# A helical minibinder against a MazG-domain protein

A leucine sits on a short loop between helices of the target, its nonpolar side chain set among acidic neighbours. It marks the site studied here on the NTP pyrophosphohydrolase MazG putative catalytic core domain-containing protein, which is paired with a helical minibinder of 92 residues. All structures and binding effects described here are computed, not measured.

Target sequence: MEIAEKIKIIAEHYGYDAQSRQCIEEMAELTQAINKLWRVCGNGQKTEKSNQECMYNLVEEMADVQIMLWQMEDLLLSAQEVDLMITKKLDRQLERIVRE

Starting binder sequence: LVQEAYDEASAEVAALEKKLFKIVDDNSKLPASKVRSMVLEEGRKLLPKLNRMEAGYLAQASESEKEDVEDVFSGHRLQVGAVALAAQQSIQ

A model of the two together, with the target as the first chain:
């Protein structure tokens, strides 16, 4: 089963109100994971195990947020428009970098 | 040409909105998740149609009209999402 089909099934089971609230919760967890990586792994307090644990947690929260964003795109029928806006924004940023 | 594109896209979204609220009204005894899927499946059908309409108008458009045509269809694809959400929120 493709990722897009799994997202559709799960999102349409729970609905916009539940999943938009869950998205907010996952964004807060990602924020905490980013801060923990800076404090623990980049700031001299560590073992190799602590670094692996921080990275695992960060990657997990990145996945959680991405899953929630895809569910909101399904519930709002907005995946195409999000993709078009992403393309435009990335093209503008590349143009800025090239211009120096 | 841009006004024709706007009028045609608006008519399609208005027709969709009526269909979506009718789905909700006609299926009040089904589980909410089932009705939600029905609403989203019907709304999803209009997006390829709007894309084909856009391609048709872009093929006819002068260079100065192309951005305006794209804006019309981008706005109406966003409106599909808005009416789909409104219908979902009307589910009991």
């Amino acid at each position: 089963m493709e990722i897009a089909e799994k997202i559709k099934i799960i999102a349409e089971h729970y609905g916009y109100d539940a999943q938009s609230r869950q998205c907010i919760e996952e964004m807060a967890e990602l924020t905490q994971a980013i801060n923990k990586l800076w404090r623990v792994c980049g700031n001299g307090q560590k073992t190799e195990k602590s670094n692996q644990e921080c990275m695992y947690n960060l990657v997990e929260e990145m996945a959680d947020v991405q899953i929630m964003l895809w569910q909101m795109e399904d519930l709002l029928l907005s995946a195409q428009e999000v993709d078009l806006m992403i393309t435009k924004k990335l093209d503008r940023q590349l143009e800025r970098i090239v211009r120096e | 040409l841009v006004q024709e594109a706007y009028d045609e896209a608006s008519a399609e979204v208005a027709a969709l909105e009526k269909k979506l609220f009718k789905i909700v009204d006609d299926n009040s005894k089904l589980p909410a998740s089932k009705v939600r899927s029905m609403v989203l499946e019907e709304g999803r059908k209009l997006l390829p149609k709007l894309n084909r309409m856009e391609a048709g108008y872009l093929a006819q458009a002068s260079e100065s009209e192309k951005e305006d045509v794209e804006d019309v269809f981008s706005g109406h694809r966003l409106q599909v999402g808005a009416v789909a959400l409104a219908a979902q929120q009307s589910i009991q």

That leucine is the target's Leu77. On binder helix 2, Leu40 rests against it and against target Glu12 and Leu75, while binder Arg36, Ser37 and Arg44 make polar contacts around Glu12. On binder helix 3, Ser74, Arg77 and Leu78 gather at target Glu81, and Leu85 lies against target Tyr16 and Leu76. Each step mutates the best design so far and is compared with it.

## Step 1: L40I and L47G

Together, L40I and L47G are predicted to weaken binding greatly. On binder helix 2, Ile40 keeps the leucine's contacts with target Glu12 and Leu75 but no longer reaches Leu77. Gly47 gives up the light contact that Leu47 makes with the same residue. Poorer cover of Leu77 is a plausible cause, as is glycine's tendency to loosen a helix, but the two mutations cannot be judged separately. Neither is kept.

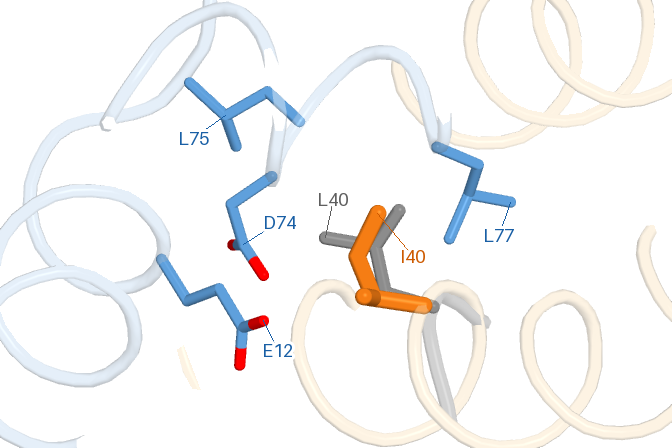
L40I beside target Glu12, Asp74, Leu75 and Leu77, with the old side chain in gray, the new one in orange and target residues in blue. Throughout, dashed lines are the polar contacts of just the one model drawn; the text goes by what most predictions agree on, which may be fewer bonds.

## Step 2: R36G

Given R36G, binding is expected to diminish. Arg36, on binder helix 2, hydrogen-bonds to the backbone of target Glu12 and His13 and lies against Glu12 and Gly15. Arginine suits the end of a target helix, where backbone carbonyls are free to accept hydrogen bonds. Glycine retains none of these contacts, which probably explains the loss, and Arg36 stays.

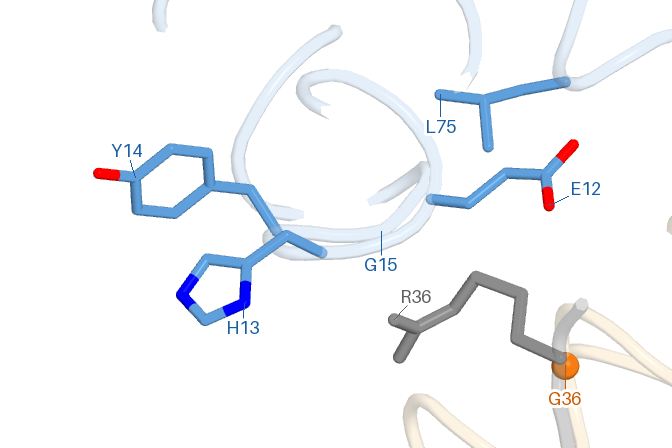
R36G with target Glu12, His13, Tyr14, Gly15 and Leu75.

## Step 3: P48K

The P48K variant is predicted to bind more avidly than the best design so far. Neither proline nor lysine holds a contact with the target from this position in binder helix 2. Elsewhere, binder Arg44 ceases to lean on target Leu77, which does not explain a gain. Proline lacks the amide hydrogen needed within a helix, so replacing it may steady helix 2. P48K is carried forward.

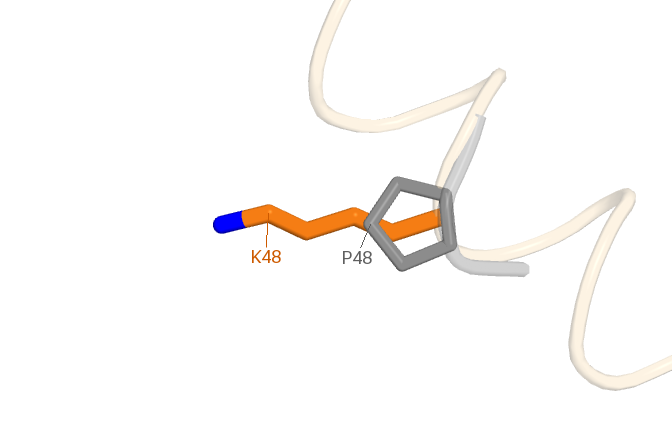
P48K on the binder, with no target residue near enough to draw.

## Step 4: R44Y and A84Y

If R44Y and A84Y are applied, predicted binding falls steeply. Arg44 of binder helix 2 forms salt bridges with target Glu12 and Asp74, despite lying against the like-charged Lys8, and Ala84 of helix 3 sits against target Leu77. The variant cannot be placed reliably on the target, so the tyrosines' contacts are unknown. Lost charge pairing, crowding at the loop or both could be responsible. The pair is discarded.

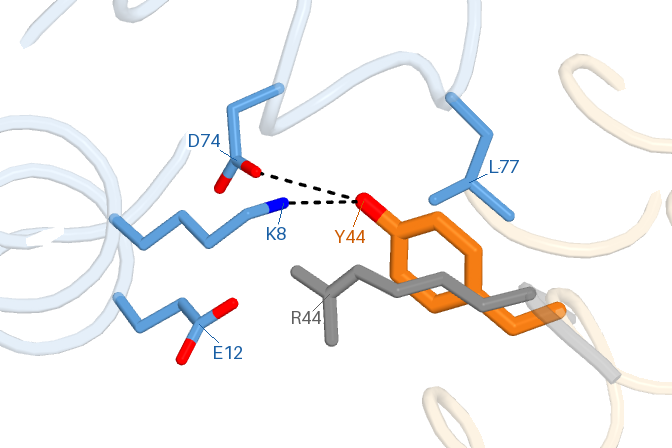
R44Y with target Lys8, Glu12, Asp74 and Leu77.

## Step 5: G43M and Q89Y

The variant with G43M and Q89Y shows a large loss in computed affinity. Gly43 of binder helix 2 only grazes target Leu77, whereas methionine presses against it. On helix 3, Gln89 has a marginal contact with target Asp17, which tyrosine turns into packing and a hydrogen bond. These added contacts do not account for a loss, though the extra bulk may hinder the seating of the helices. Both mutations are dropped.

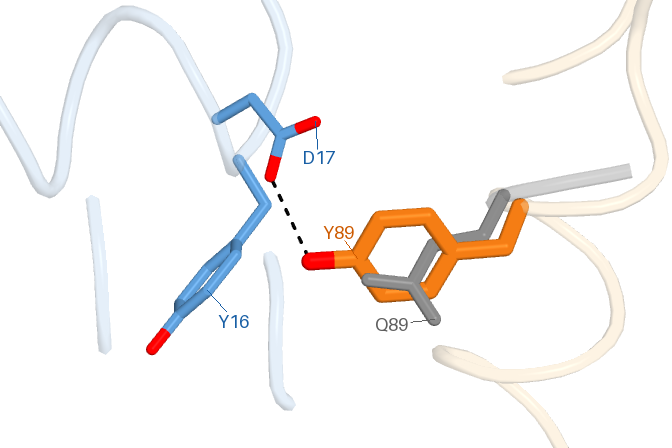
Q89Y with target Tyr16 and Asp17.

## Step 6: S37R and L85V

S37R with L85V weakens modelled binding. On binder helix 2, Arg37 lies against target Glu12 but neither keeps the serine's hydrogen bond nor forms a salt bridge. On helix 3, the shorter Val85 retains target Leu76 and loses Tyr16.

Other binder residues shift too: Ser33 leaves target His13, Leu40 leaves Glu12, and Glu41 approaches that glutamate's like charge. A new hydrogen bond from binder Gln89 to target Asp17 apparently does not compensate. The loss belongs to the pair, and neither mutation is retained.

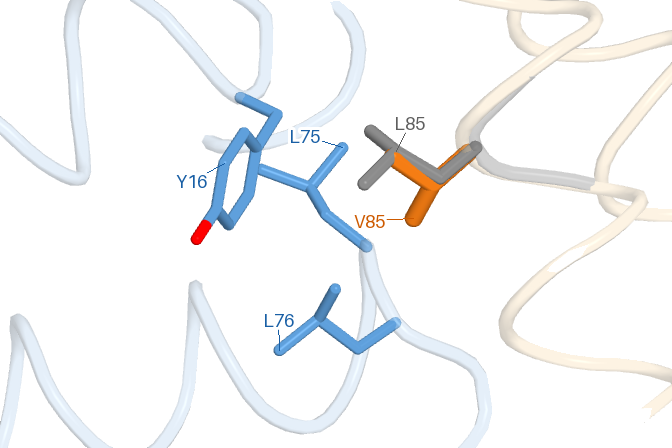
L85V with target Tyr16, Leu75 and Leu76.

## Step 7: R36A and N51P

With R36A and N51P, both in binder helix 2, binding is expected to be greatly diminished. Ala36, like glycine before it, loses the hold on the backbone of target Glu12 and His13. Pro51 loses the asparagine's hydrogen bond to target Gln80. Binder Arg77 also parts from Gln80, although binder Leu47 settles against target Leu77. Proline may add helix distortion to the cost of the missing bonds. The pair is rejected.

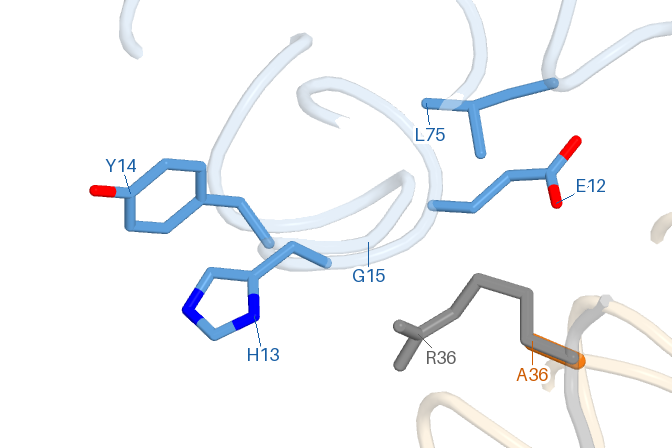
R36A with target Glu12, His13, Tyr14, Gly15 and Leu75.

## Step 8: A14D and S37T

The variant carrying A14D and S37T is predicted to bind about as well as the best design so far. Position 14, in binder helix 1, makes no lasting contact as either residue. On helix 2, Thr37 preserves the hydrogen bond from Ser37 to target Glu12, which suggests that either hydroxyl side chain can serve. Neither mutation is adopted.

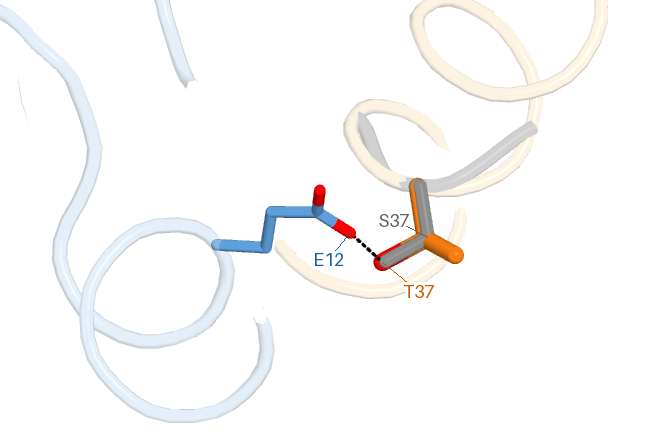
S37T with target Glu12.

## Step 9: E67D

If E67D is applied, predicted binding stays flat. The mutation shortens a side chain on binder helix 3 while preserving its charge, and neither form engages the target. Glu67 remains.

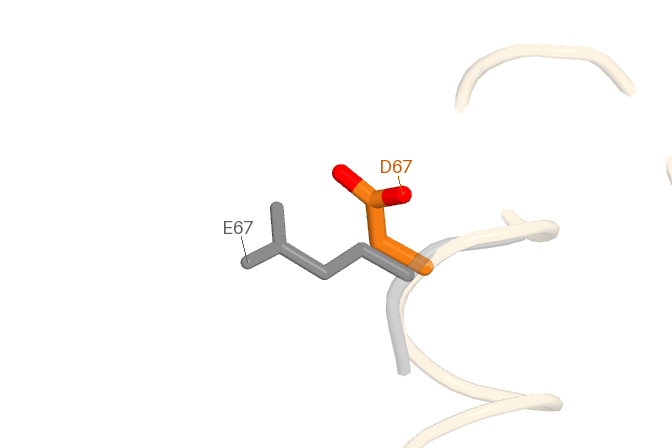
E67D on the binder, with no target residue within drawing distance.

## Step 10: Q60E

Q60E brings essentially no change in computed affinity. It adds a negative charge to binder helix 2, but neither glutamine nor glutamate holds a target contact here, so the charge is probably too remote from the acidic site to matter. Gln60 remains.

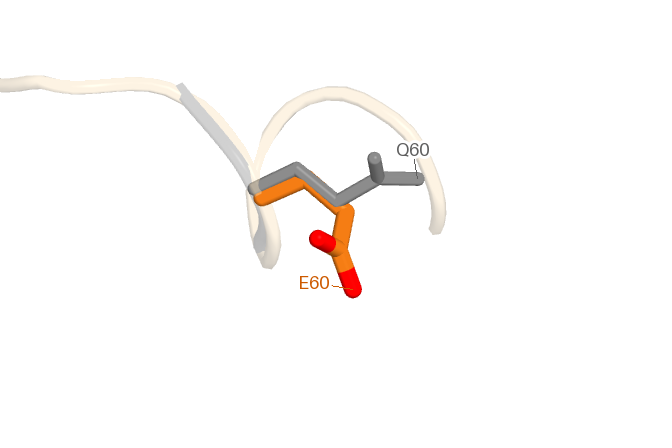
Q60E on the binder, with no target residue close enough to appear.

## Step 11: A5I and H76F

A5I and H76F together are predicted to strengthen binding. Neither position 5 in binder helix 1 nor position 76 in helix 3 has a persistent target contact, before or after. Elsewhere, binder Gln89 gains a hydrogen bond to target Asp17. The more hydrophobic side chains may improve packing within the binder and so adjust how helix 3 is presented, though neither can be credited alone. Both join P48K in the best design so far.

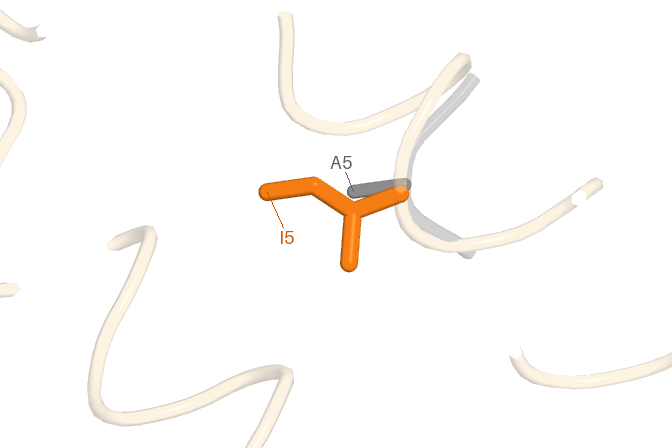
A5I on the binder, with no target residue near enough to draw.

## Step 12: G43R

Given G43R, binding is expected to be far weaker. Gly43 of binder helix 2 lies just within reach of target Leu77, and with arginine there the complex has no dependable modelled arrangement. A long, charged side chain is a poor partner for leucine. The earlier loss with methionine, although part of a pair, suggests that size itself may be the difficulty. Gly43 stays.

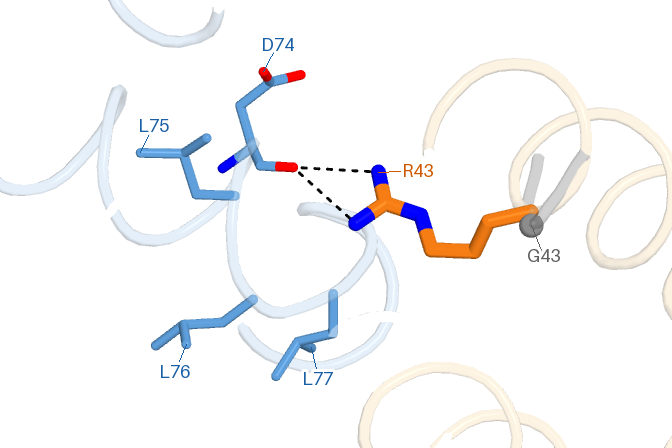
G43R with target Asp74, Leu75, Leu76 and Leu77.

## Step 13: V80A and A84D

The variant with V80A and A84D is predicted to bind much less avidly than the best design so far. On binder helix 3, Ala80 loses the valine's slight contact with target Leu77, while Asp84 lies against that leucine as alanine did. Binder Leu47 also closes on it. A carboxylate beside a nonpolar side chain sheds water without gaining a partner, a likely cost here, although V80A may contribute. Both are discarded.

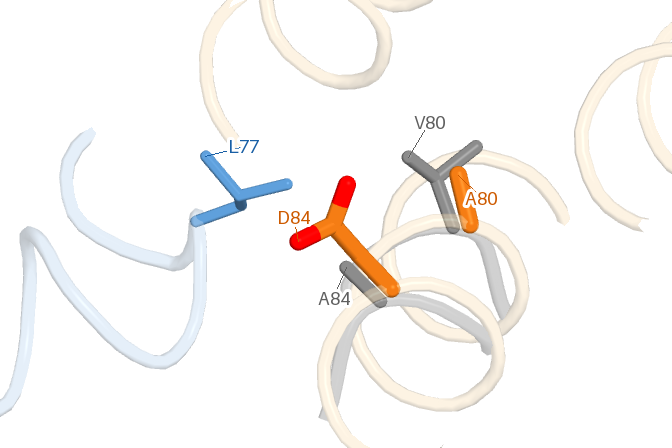
A84D and V80A with target Leu77.

## Step 14: Q88H and Q89Y

If Q88H and Q89Y are introduced, predicted binding drops sharply. Near the end of binder helix 3, Gln88 hydrogen-bonds to the backbone of target Leu75, and Gln89 to target Asp17. His88 merely brushes Leu75, and Tyr89 trades its bond for contact with target Tyr16. Binder Arg36 also loses its packing against target Glu12. Flexible amides seem to fit here better than this pair of rings, and both glutamines stay.

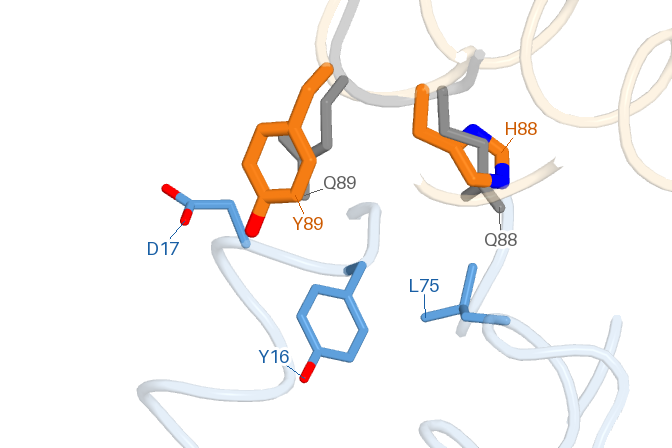
Q89Y and Q88H with target Tyr16, Asp17 and Leu75.

## Step 15: G81I and Q89H

G81I with Q89H gives a large loss in computed affinity. Gly81 of binder helix 3 skims target Leu76 and Leu77, whereas isoleucine presses on both and on Ser78. Binder Leu78 meanwhile loses contact with target Glu81, as though the added bulk displaces the helix. His89 also gives up the hydrogen bond to target Asp17, keeping only a faint contact, so either mutation could be costly. Neither is kept.

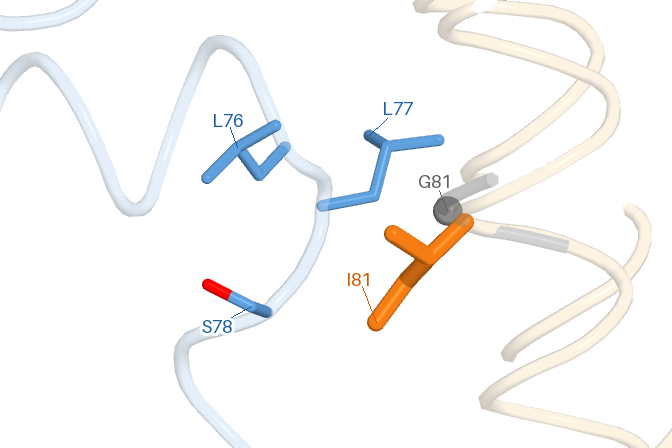
G81I with target Leu76, Leu77 and Ser78.

## Step 16: N51Y

N51Y is predicted to weaken binding. Asn51 of binder helix 2 hydrogen-bonds to target Gln80, while tyrosine only rests against it, and binder Arg77 loses its own contact with Gln80. The same bond and contact vanish in the variant containing Pro51, suggesting that a compact amide is valuable here. Asn51 stays.

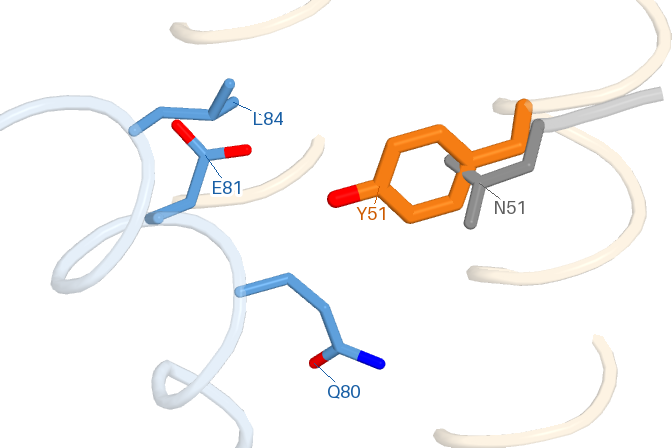
N51Y with target Gln80, Glu81 and Leu84.

## Step 17: R77N and L78R

With R77N and L78R, binding is expected to diminish. On binder helix 3, Arg77 lies along target Gln80 and Glu81 and forms a salt bridge with the latter. Asn77 touches and hydrogen-bonds to Glu81 but does not reach Gln80. Arg78 keeps the leucine's contact with Glu81 and takes over the salt bridge. The pairing thus survives, which suggests that its geometry or the surrounding packing also matters. Both mutations are dropped.

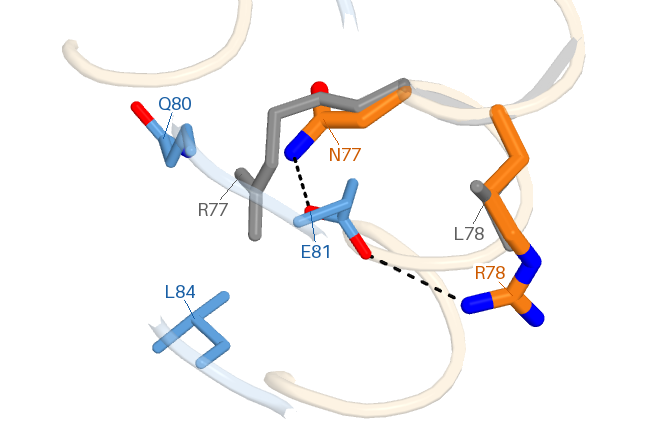
R77N and L78R with target Gln80, Glu81 and Leu84.

## Step 18: A14D

The A14D variant is predicted to bind about as well as the best design so far. Tested alone, this position in binder helix 1 again has no settled target contact as alanine or aspartate, in agreement with step 8. Ala14 remains.

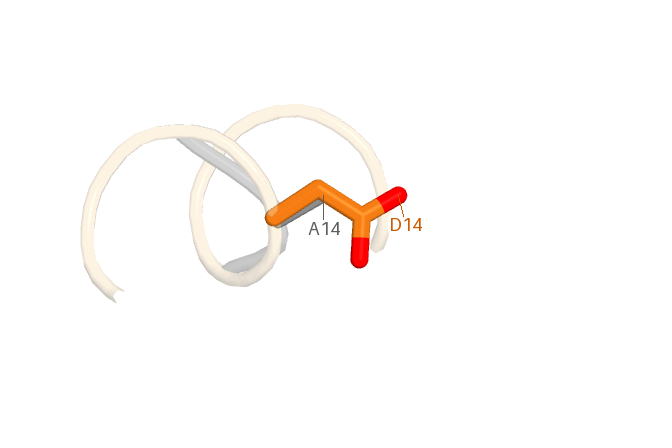
A14D on the binder, with no target residue close enough to appear.

## The design with A5I, P48K and H76F

The best design overall carries A5I, P48K and H76F and is predicted to bind far better than the start, with a confidently modelled interface.

Final binder sequence: LVQEIYDEASAEVAALEKKLFKIVDDNSKLPASKVRSMVLEEGRKLLKKLNRMEAGYLAQASESEKEDVEDVFSGFRLQVGAVALAAQQSIQ

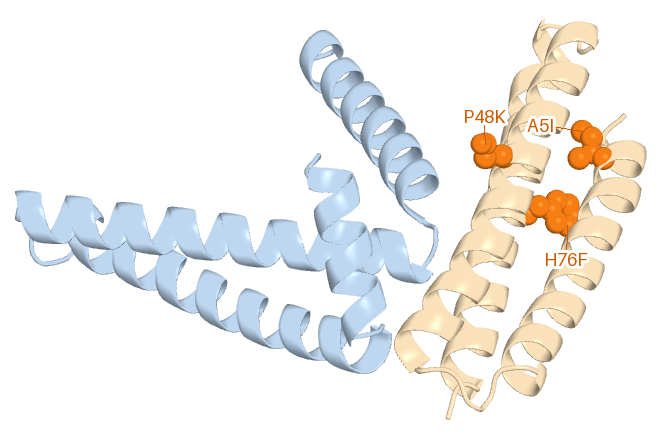
The whole final complex, with the target in pale blue, the binder in pale orange and the side chains changed by A5I, P48K and H76F as orange spheres.

## What this target wants from a binder

The predictions favor a close, nonpolar fit over target Leu75, Leu76 and Leu77. The binder supplies it with leucines at 40 and 85 and small residues at Gly43, Gly81 and Ala84. Every variant that adds bulk or charge at those small positions has much weaker predicted binding, although only G43R is tested alone.

Around this centre, the predictions favor well-placed polar groups on the binder: Arg36 for the backbone of target Glu12 and His13, serine or threonine at 37 for Glu12, Arg44 for Glu12 and Asp74, and Arg77 for Glu81. Binder amides complete the rim, with Asn51 meeting target Gln80, Gln88 the Leu75 backbone and Gln89 Asp17. Single mutations support Arg36 and Asn51, while the evidence for the others comes from pairs.

The predictions disfavor shortening these arginines, replacing the amides with rings and placing proline within helix 2. The computed gains all come from positions without direct target contact, so the favored course is to preserve the binding face and work on the helices that support it.